Substitutions in a minibinder against a nucleotidyltransferase domain

The surface covered by the binder in this study was a helical patch of mixed aromatic, aliphatic and charged side chains. It belonged to a polymerase beta nucleotidyltransferase domain-containing protein from Candidatus Gottesmanbacteria.

The target sequence, possibly one domain of that protein, was: MDVDQYKQSIRDFFNIEPVEAVYLYGSEAIGTPNNQSDIDIAVLFRNGINPKRRFDLRLNYIGFFSRLLGRNDVEVIDLDAVSLALQYSAVGPRKILFEKKGGNRRTRFEAEVLSRYFDYRYYIRQNSLRGLSSMVKGF

The 68-residue minibinder began as: QPPYSAAEFLALIRYFIDAIDDDASEELREIKESFKKLYLSVKDDGEPTEESEEELHDLLRKFRKILA

A model of the two together, with the target as the first chain:
Amino acid sequence: MDVDQYKQSIRDFFNIEPVEAVYLYGSEAIGTPNNQSDIDIAVLFRNGINPKRRFDLRLNYIGFFSRLLGRNDVEVIDLDAVSLALQYSAVGPRKILFEKKGGNRRTRFEAEVLSRYFDYRYYIRQNSLRGLSSMVKGF
Amino acid sequence: QPPYSAAEFLALIRYFIDAIDDDASEELREIKESFKKLYLSVKDDGEPTEESEEELHDLLRKFRKILA
């Protein structure tokens, strides 16, 4: 997706929304889309928005991007409602389509996700080594 | 799980350096300095080591504890 031509429209739409950041992630963000890969959008809402409201807004944002891009393969995820693994996929190799001025919520969210994911990989590696040791000991 | 490349590892550390403001609490500023020291050590070595990964793990645990 060529985000530069849409930047103003995206900014105008999201400036009044309860959204701290909007990401493009997945194959479109890293420049490796194939065979009409989906357009993957992730949204970070401001704190305090209840899950039902975030769901309704997410549907509205699917509509916005579908019309803006002229596509029907747009997916939008709510970063407050998905697994750590999916959060990591969205904050890793990504492009920022929108960020609300004057806040640090995006940076803090990304730091927390990256920290938790690094920690998770570290513990999985340690637990795998301990699991193998336990198996040998039990025999 | 493949190891982090030097570029990925340095970018991750840089992210946490930048996430802590210069006017943060003394405790956070100390952690920021520890991230900076780790960054320079890995940059000078050219590759992350098991030791540098363990240190990053410990720093991230401290950082999360302070934020909690």
């Amino acid at each position: 997706m060529d985000v530069d031509q849409y930047k103003q429209s995206i900014r105008d739409f999201f400036n009044i929304e309860p959204v701290e950041a909007v990401y493009l992630y997945g194959s479109e963000a890293i420049g490796t889309p194939n065979n009409q890969s989906d357009i993957d959008i992730a949204v970070l809402f401001r704190n305090g928005i209840n899950p039902k409201r975030r769901f309704d807004l997410r549907l509205n944002y699917i509509g916005f991007f579908s019309r803006l891009l002229g596509r029907n393969d747009v997916e939008v995820i709510d970063l407050d409602a998905v697994s750590l693994a999916l959060q990591y996929s969205a904050v890793g190799p990504r492009k920022i389509l929108f960020e609300k001025k004057g806040g640090n919520r995006r940076t803090r969210f990304e730091a927390e996700v990256l920290s938790r994911y690094f920690d998770y990989r570290y513990y999985i590696r340690q637990n795998s080594l301990r699991g193998l040791s336990s198996m040998v000991k039990g025999f | 799980q493949p190891p982090y490349s030097a570029a990925e590892f340095l970018a991750l550390i840089r992210y946490f350096i930048d996430a802590i403001d210069d006017d943060a609490s003394e405790e956070l500023r100390e952690i920021k300095e520890s991230f900076k020291k780790l960054y320079l050590s890995v940059k000078d070595d050219g590759e992350p080591t098991e030791e540098s990964e363990e240190e990053l793990h410990d720093l991230l645990r401290k950082f999360r504890k302070i934020l909690a």

All structures, and all effects on binding, came from a computer model's assessment of the interface and were not measured. Each mutant carried two substitutions in the binder and was compared with the parent sequence, meaning the best design up to that point. The starting binder could not be placed on the target with confidence.

The first mutant changed Y to V at position 15 and F to V at position 16, and was predicted to bind more weakly. Helix 1 traded two aromatic rings for small, beta-branched side chains. That may have cost surface area or helix stability, but there was no reliable pose to check.

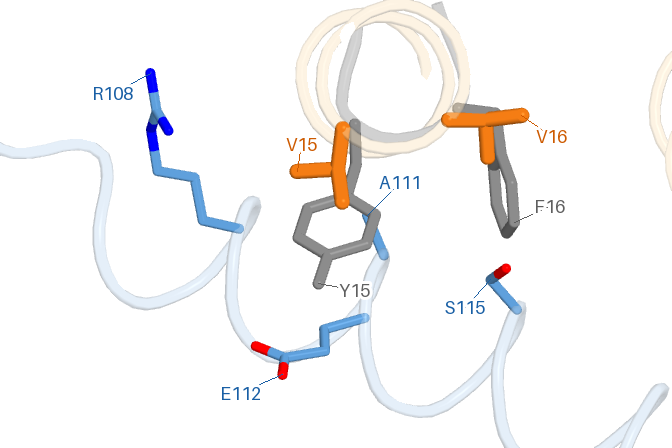
Y to V at position 15 and F to V at position 16, with the old binder laid onto the new pose, old side chains gray, new ones orange, and target R108, A111, E112 and S115 blue. Only one of the repeated predictions is pictured each time, with dashes for its possible hydrogen bonds; the discussion ignores those that don't recur across predictions.

Changing L to I at both positions 12 and 56 was expected to reduce affinity. These sites, in helices 1 and 3, stayed hydrophobic, but their branching moved closer to the backbone. The binder's placement remained uncertain, so no contact explained the loss.

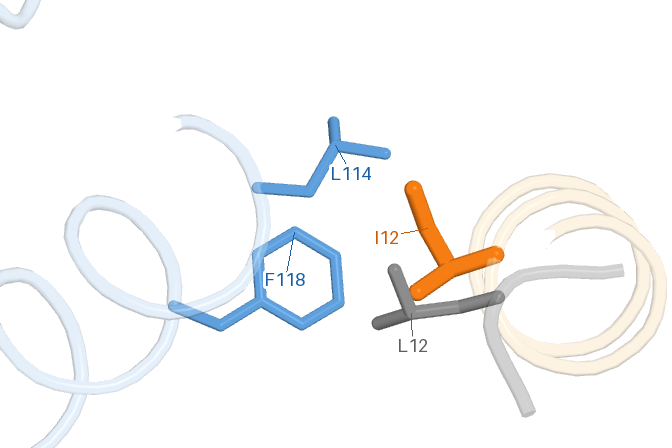
L to I at position 12, with target L114 and F118.

With Q to F at position 1 and R to I at position 61, predicted binding was about the same. Extra hydrophobic surface on the terminal loop and helix 3 did not settle the pose, and neither substitution was kept.

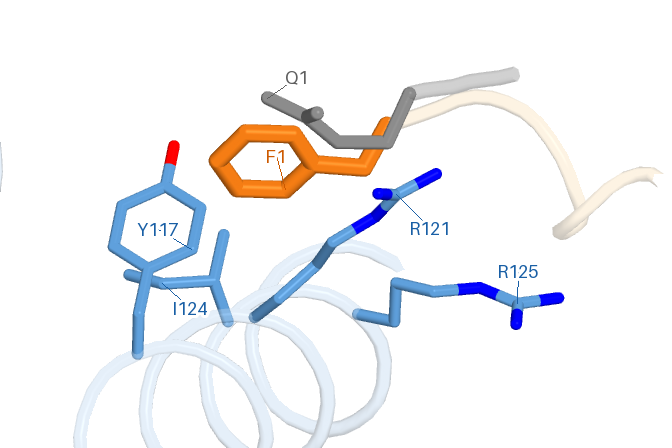
Q to F at position 1, with target Y117, R121, I124 and R125.

Two loop substitutions, Y to F at position 4 and D to P at position 21, left the expected affinity essentially unchanged. Here a pose did emerge, with binder F4 against target F118 and R121, while P21 made no lasting contact. The parent sequence was retained.

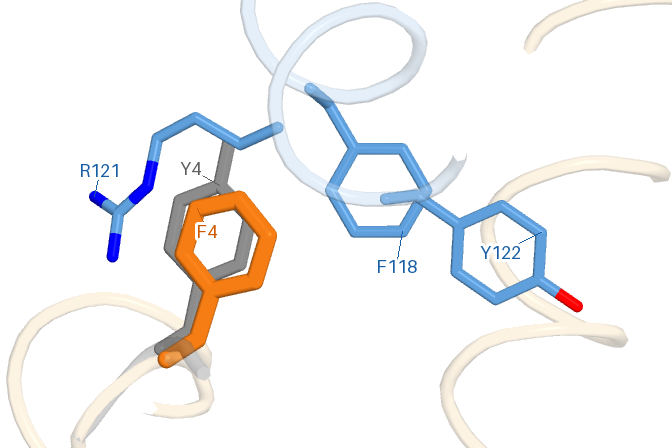
Y to F at position 4, with target F118, R121 and Y122 and the old binder laid onto the new pose.

A mutant with E to K at position 53 and L to F at position 56 was predicted to bind more weakly. It reversed a charge and enlarged a hydrophobic side chain on helix 3, but gave no trustworthy contacts to interpret.

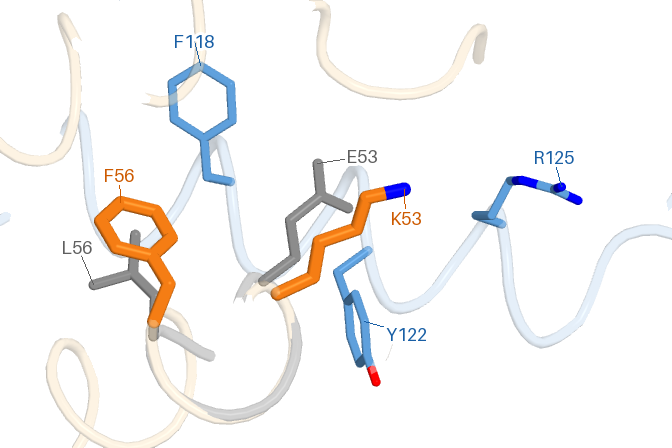
E to K at position 53 and L to F at position 56, with target F118, Y122 and R125.

Weaker binding was also predicted for Q to E at position 1 with L to F at position 12. With the pose unresolved, the new terminal charge and the bulkier helix 1 residue were both possible causes.

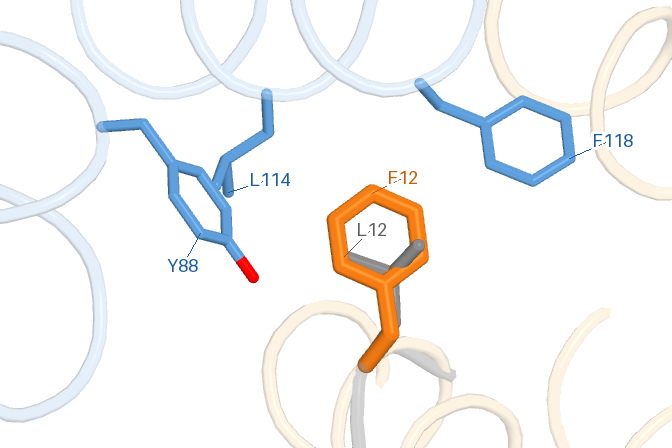
L to F at position 12, with target Y88, L114 and F118 and the old binder laid onto the new pose.

Pairing E to S at position 53 with L to F at position 67 was expected to reduce affinity. Serine generally supports a helix less well than glutamate, though no dependable structure showed whether that mattered.

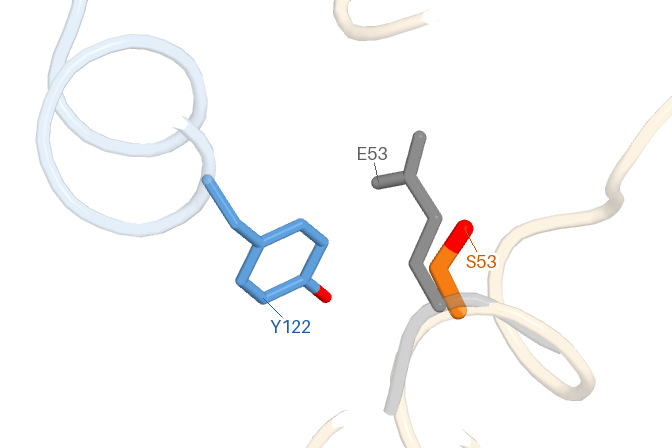
E to S at position 53, with target Y122 and the old binder laid onto the new pose.

Next came L to W at position 56 and L to F at position 67, a mutant predicted to bind more weakly. The rings may have fitted helix 3 less well than the leucines, but the binding geometry remained unknown.

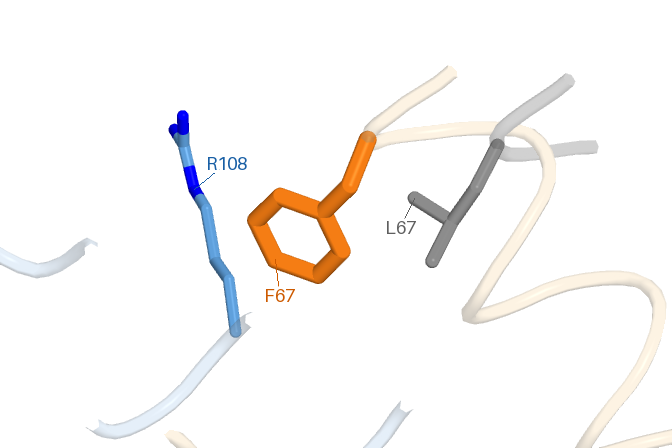
L to F at position 67, with target R108.

E to K at position 53, this time with H to F at position 57, was expected to reduce affinity. Both mutants with K53 had thus lost ground, but neither isolated the lysine or gave a reliable pose.

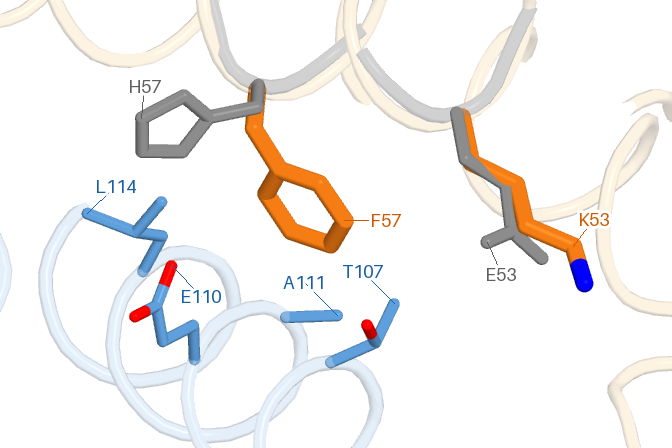
H to F at position 57 and E to K at position 53, with target T107, E110, A111 and L114 and the old binder laid onto the new pose.

For F to Y at position 16 and L to V at position 60, the prediction was weaker binding. One substitution added a hydroxyl and the other shortened a hydrophobic side chain, again without interpretable contacts. The starting design was still the parent sequence.

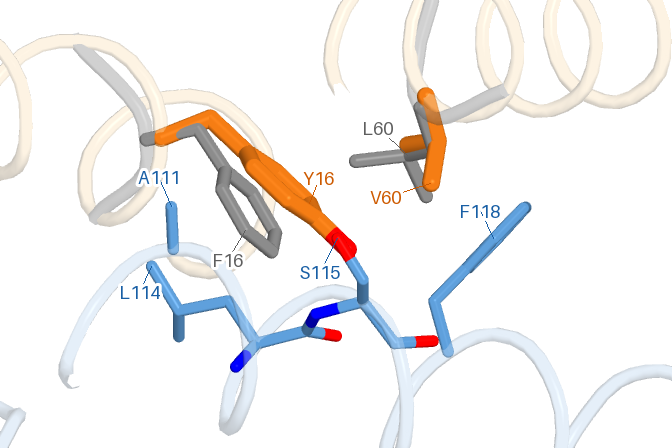
F to Y at position 16 and L to V at position 60, with target A111, L114, S115 and F118 and the old binder laid onto the new pose.

The mutant with E to F at position 53 and L to M at position 67 was predicted to bind far more tightly. It took up a defined pose, with binder F53 resting on target Y122 and binder M67 on target R108. A ring suits a tyrosine neighbor, and flexible methionine can lie along the hydrocarbon part of arginine, so helix 3 plausibly gained a hold at both ends of the patch. Neither substitution was tested alone, and both entered the parent sequence.

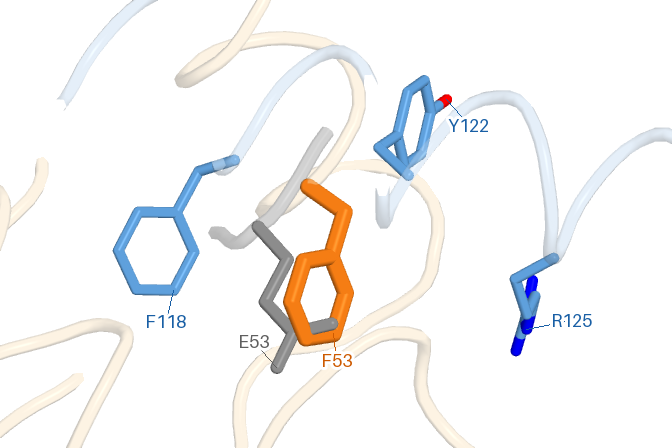
E to F at position 53, with target F118, Y122 and R125.

Changing F to N at position 53 and R to K at position 64 was expected to reduce affinity sharply. In the parent sequence, F53 met target Y122, while R64 lay against target S115, hydrogen-bonded to it and formed a salt bridge with target D119. The mutant could no longer be placed confidently. Asparagine lacks the ring and lysine lacks arginine's broad hydrogen-bonding group, so either loss could have mattered.

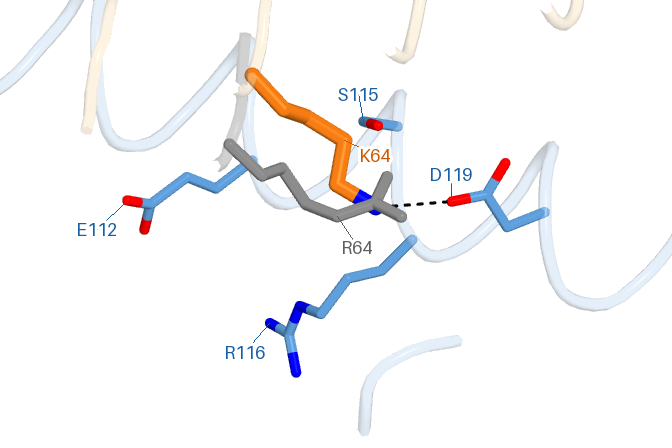
R to K at position 64, with target E112, S115, R116 and D119.

Substituting F to I at position 16 and E to Y at position 54 gave weaker predicted binding. Binder F16 had covered target A111 and S115, whereas I16 only grazed A111. Position 54 stayed at the fringe of target Y122. Elsewhere, binder L12 gained packing against target L114, and binder R64 exchanged its packing on target S115 for a hydrogen bond to that residue's backbone. The missing ring at 16 seemed the likelier cause, and the pair was dropped.

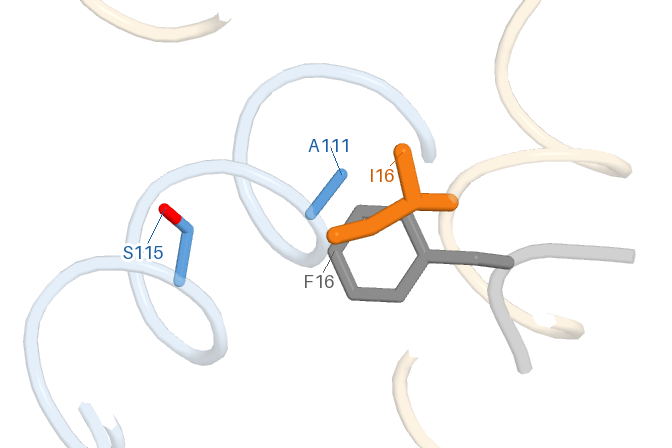
F to I at position 16, with target A111 and S115.

Y to V at position 4 together with Y to F at position 15 was expected to enhance affinity. Binder Y15 had hydrogen-bonded to target E110 and the backbone of T107. F15 lost those bonds, but kept the packing against target E110, A111 and L114 and extended it to T107, suggesting that the hydroxyl was dispensable.

In the same mutant, V4 kept contact with target F118 but lost R121, and binder P3 settled against both. Binder E8 gained a hydrogen bond to target Y88 while giving up F118 and a salt bridge to R121, and binder H57 also left F118. The gain could not be assigned to either substitution, and both were carried forward.

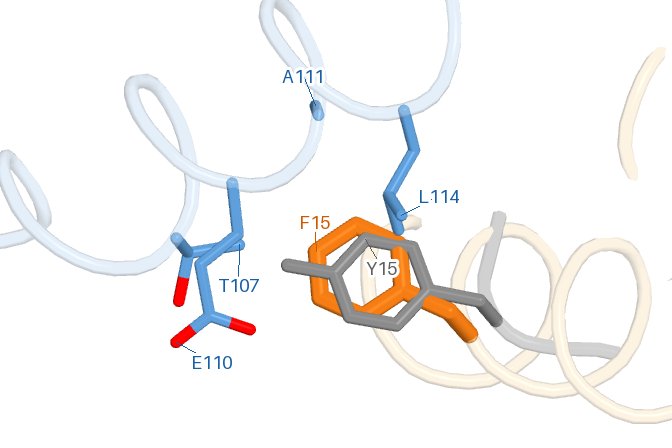
Y to F at position 15, with target T107, E110, A111 and L114.

With E to W at position 54 and F to I at position 63, the binder was predicted to bind much more weakly, and its pose became uncertain. E54 had only brushed target Y122, and F63 target A111, so these contacts did not explain so large a loss. One possibility was a disturbance of the binder's own fold.

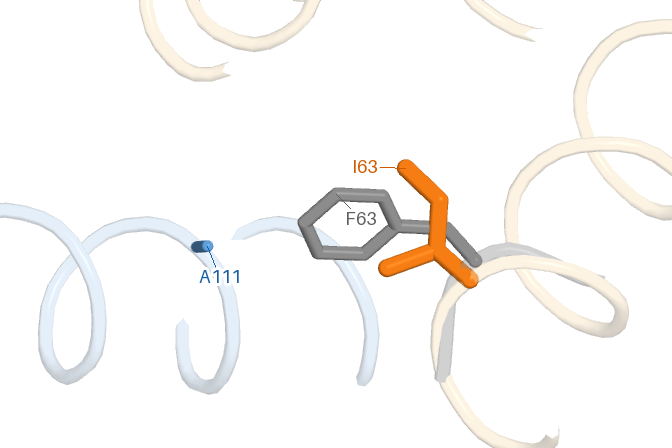
F to I at position 63, with target A111 and the mutant laid onto the earlier design's pose.

L to I at position 12 with E to K at position 54 was expected to enhance affinity, and both were kept. Binder L12 had sat against target L114 and F118, whereas I12 touched them and Y88 only lightly. K54, like E54, merely skimmed target Y122, and binder E8 gained packing against target Y88. These small shifts offered no clear explanation. I12 had earlier appeared in a mutant predicted to bind more weakly, so the partner substitution or the background probably mattered.

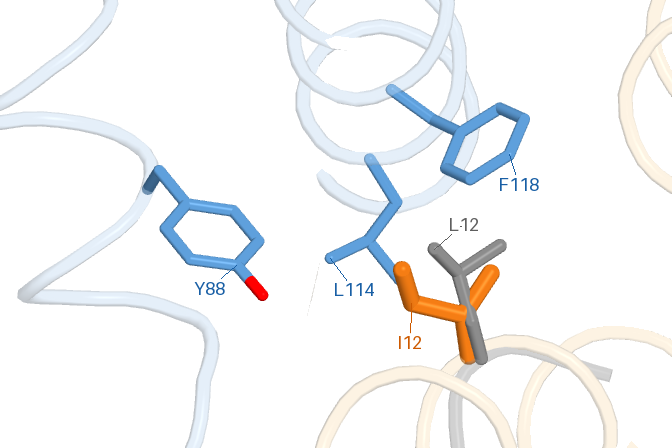
L to I at position 12, with target Y88, L114 and F118.

The best design overall carried V4, I12, F15, F53, K54 and M67. It had a confidently modelled interface and was predicted to bind far more tightly than the start. Its sequence was: QPPVSAAEFLAIIRFFIDAIDDDASEELREIKESFKKLYLSVKDDGEPTEESFKELHDLLRKFRKIMA

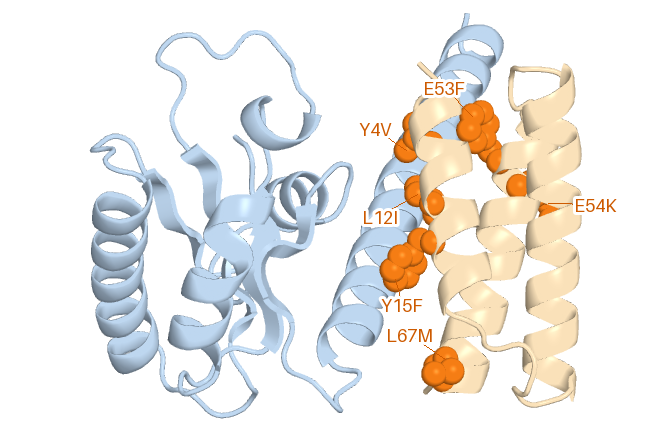
The whole final complex, with the target pale blue, the binder pale orange and side chains that differ from the start as orange spheres.

The predictions favored a hydrophobic binder face with polar contacts around it. Phenylalanines at binder positions 15 and 16 covered target A111 and L114. Target F118 and Y122 were met by a ring at binder position 53, supported by L56, H57 and L60 and by compact P3 and V4 in the loop. Binder E8 hydrogen-bonded to target Y88, E50 formed a salt bridge with target R125, and R64 formed one with target E112 in place of D119. Binder M67 remained, although its contact with R108 was no longer evident.

The predictions disfavored mutants with lysine, serine or asparagine at 53, beta-branched replacements for the rings at 15, 16 or 63, replacements for the leucines at 56 or 60, lysine at 64, or phenylalanine at 67. Because every substitution came in a pair, each warning was tentative, but together they pointed toward keeping aromatic rings and leucines against this target's exposed helical face.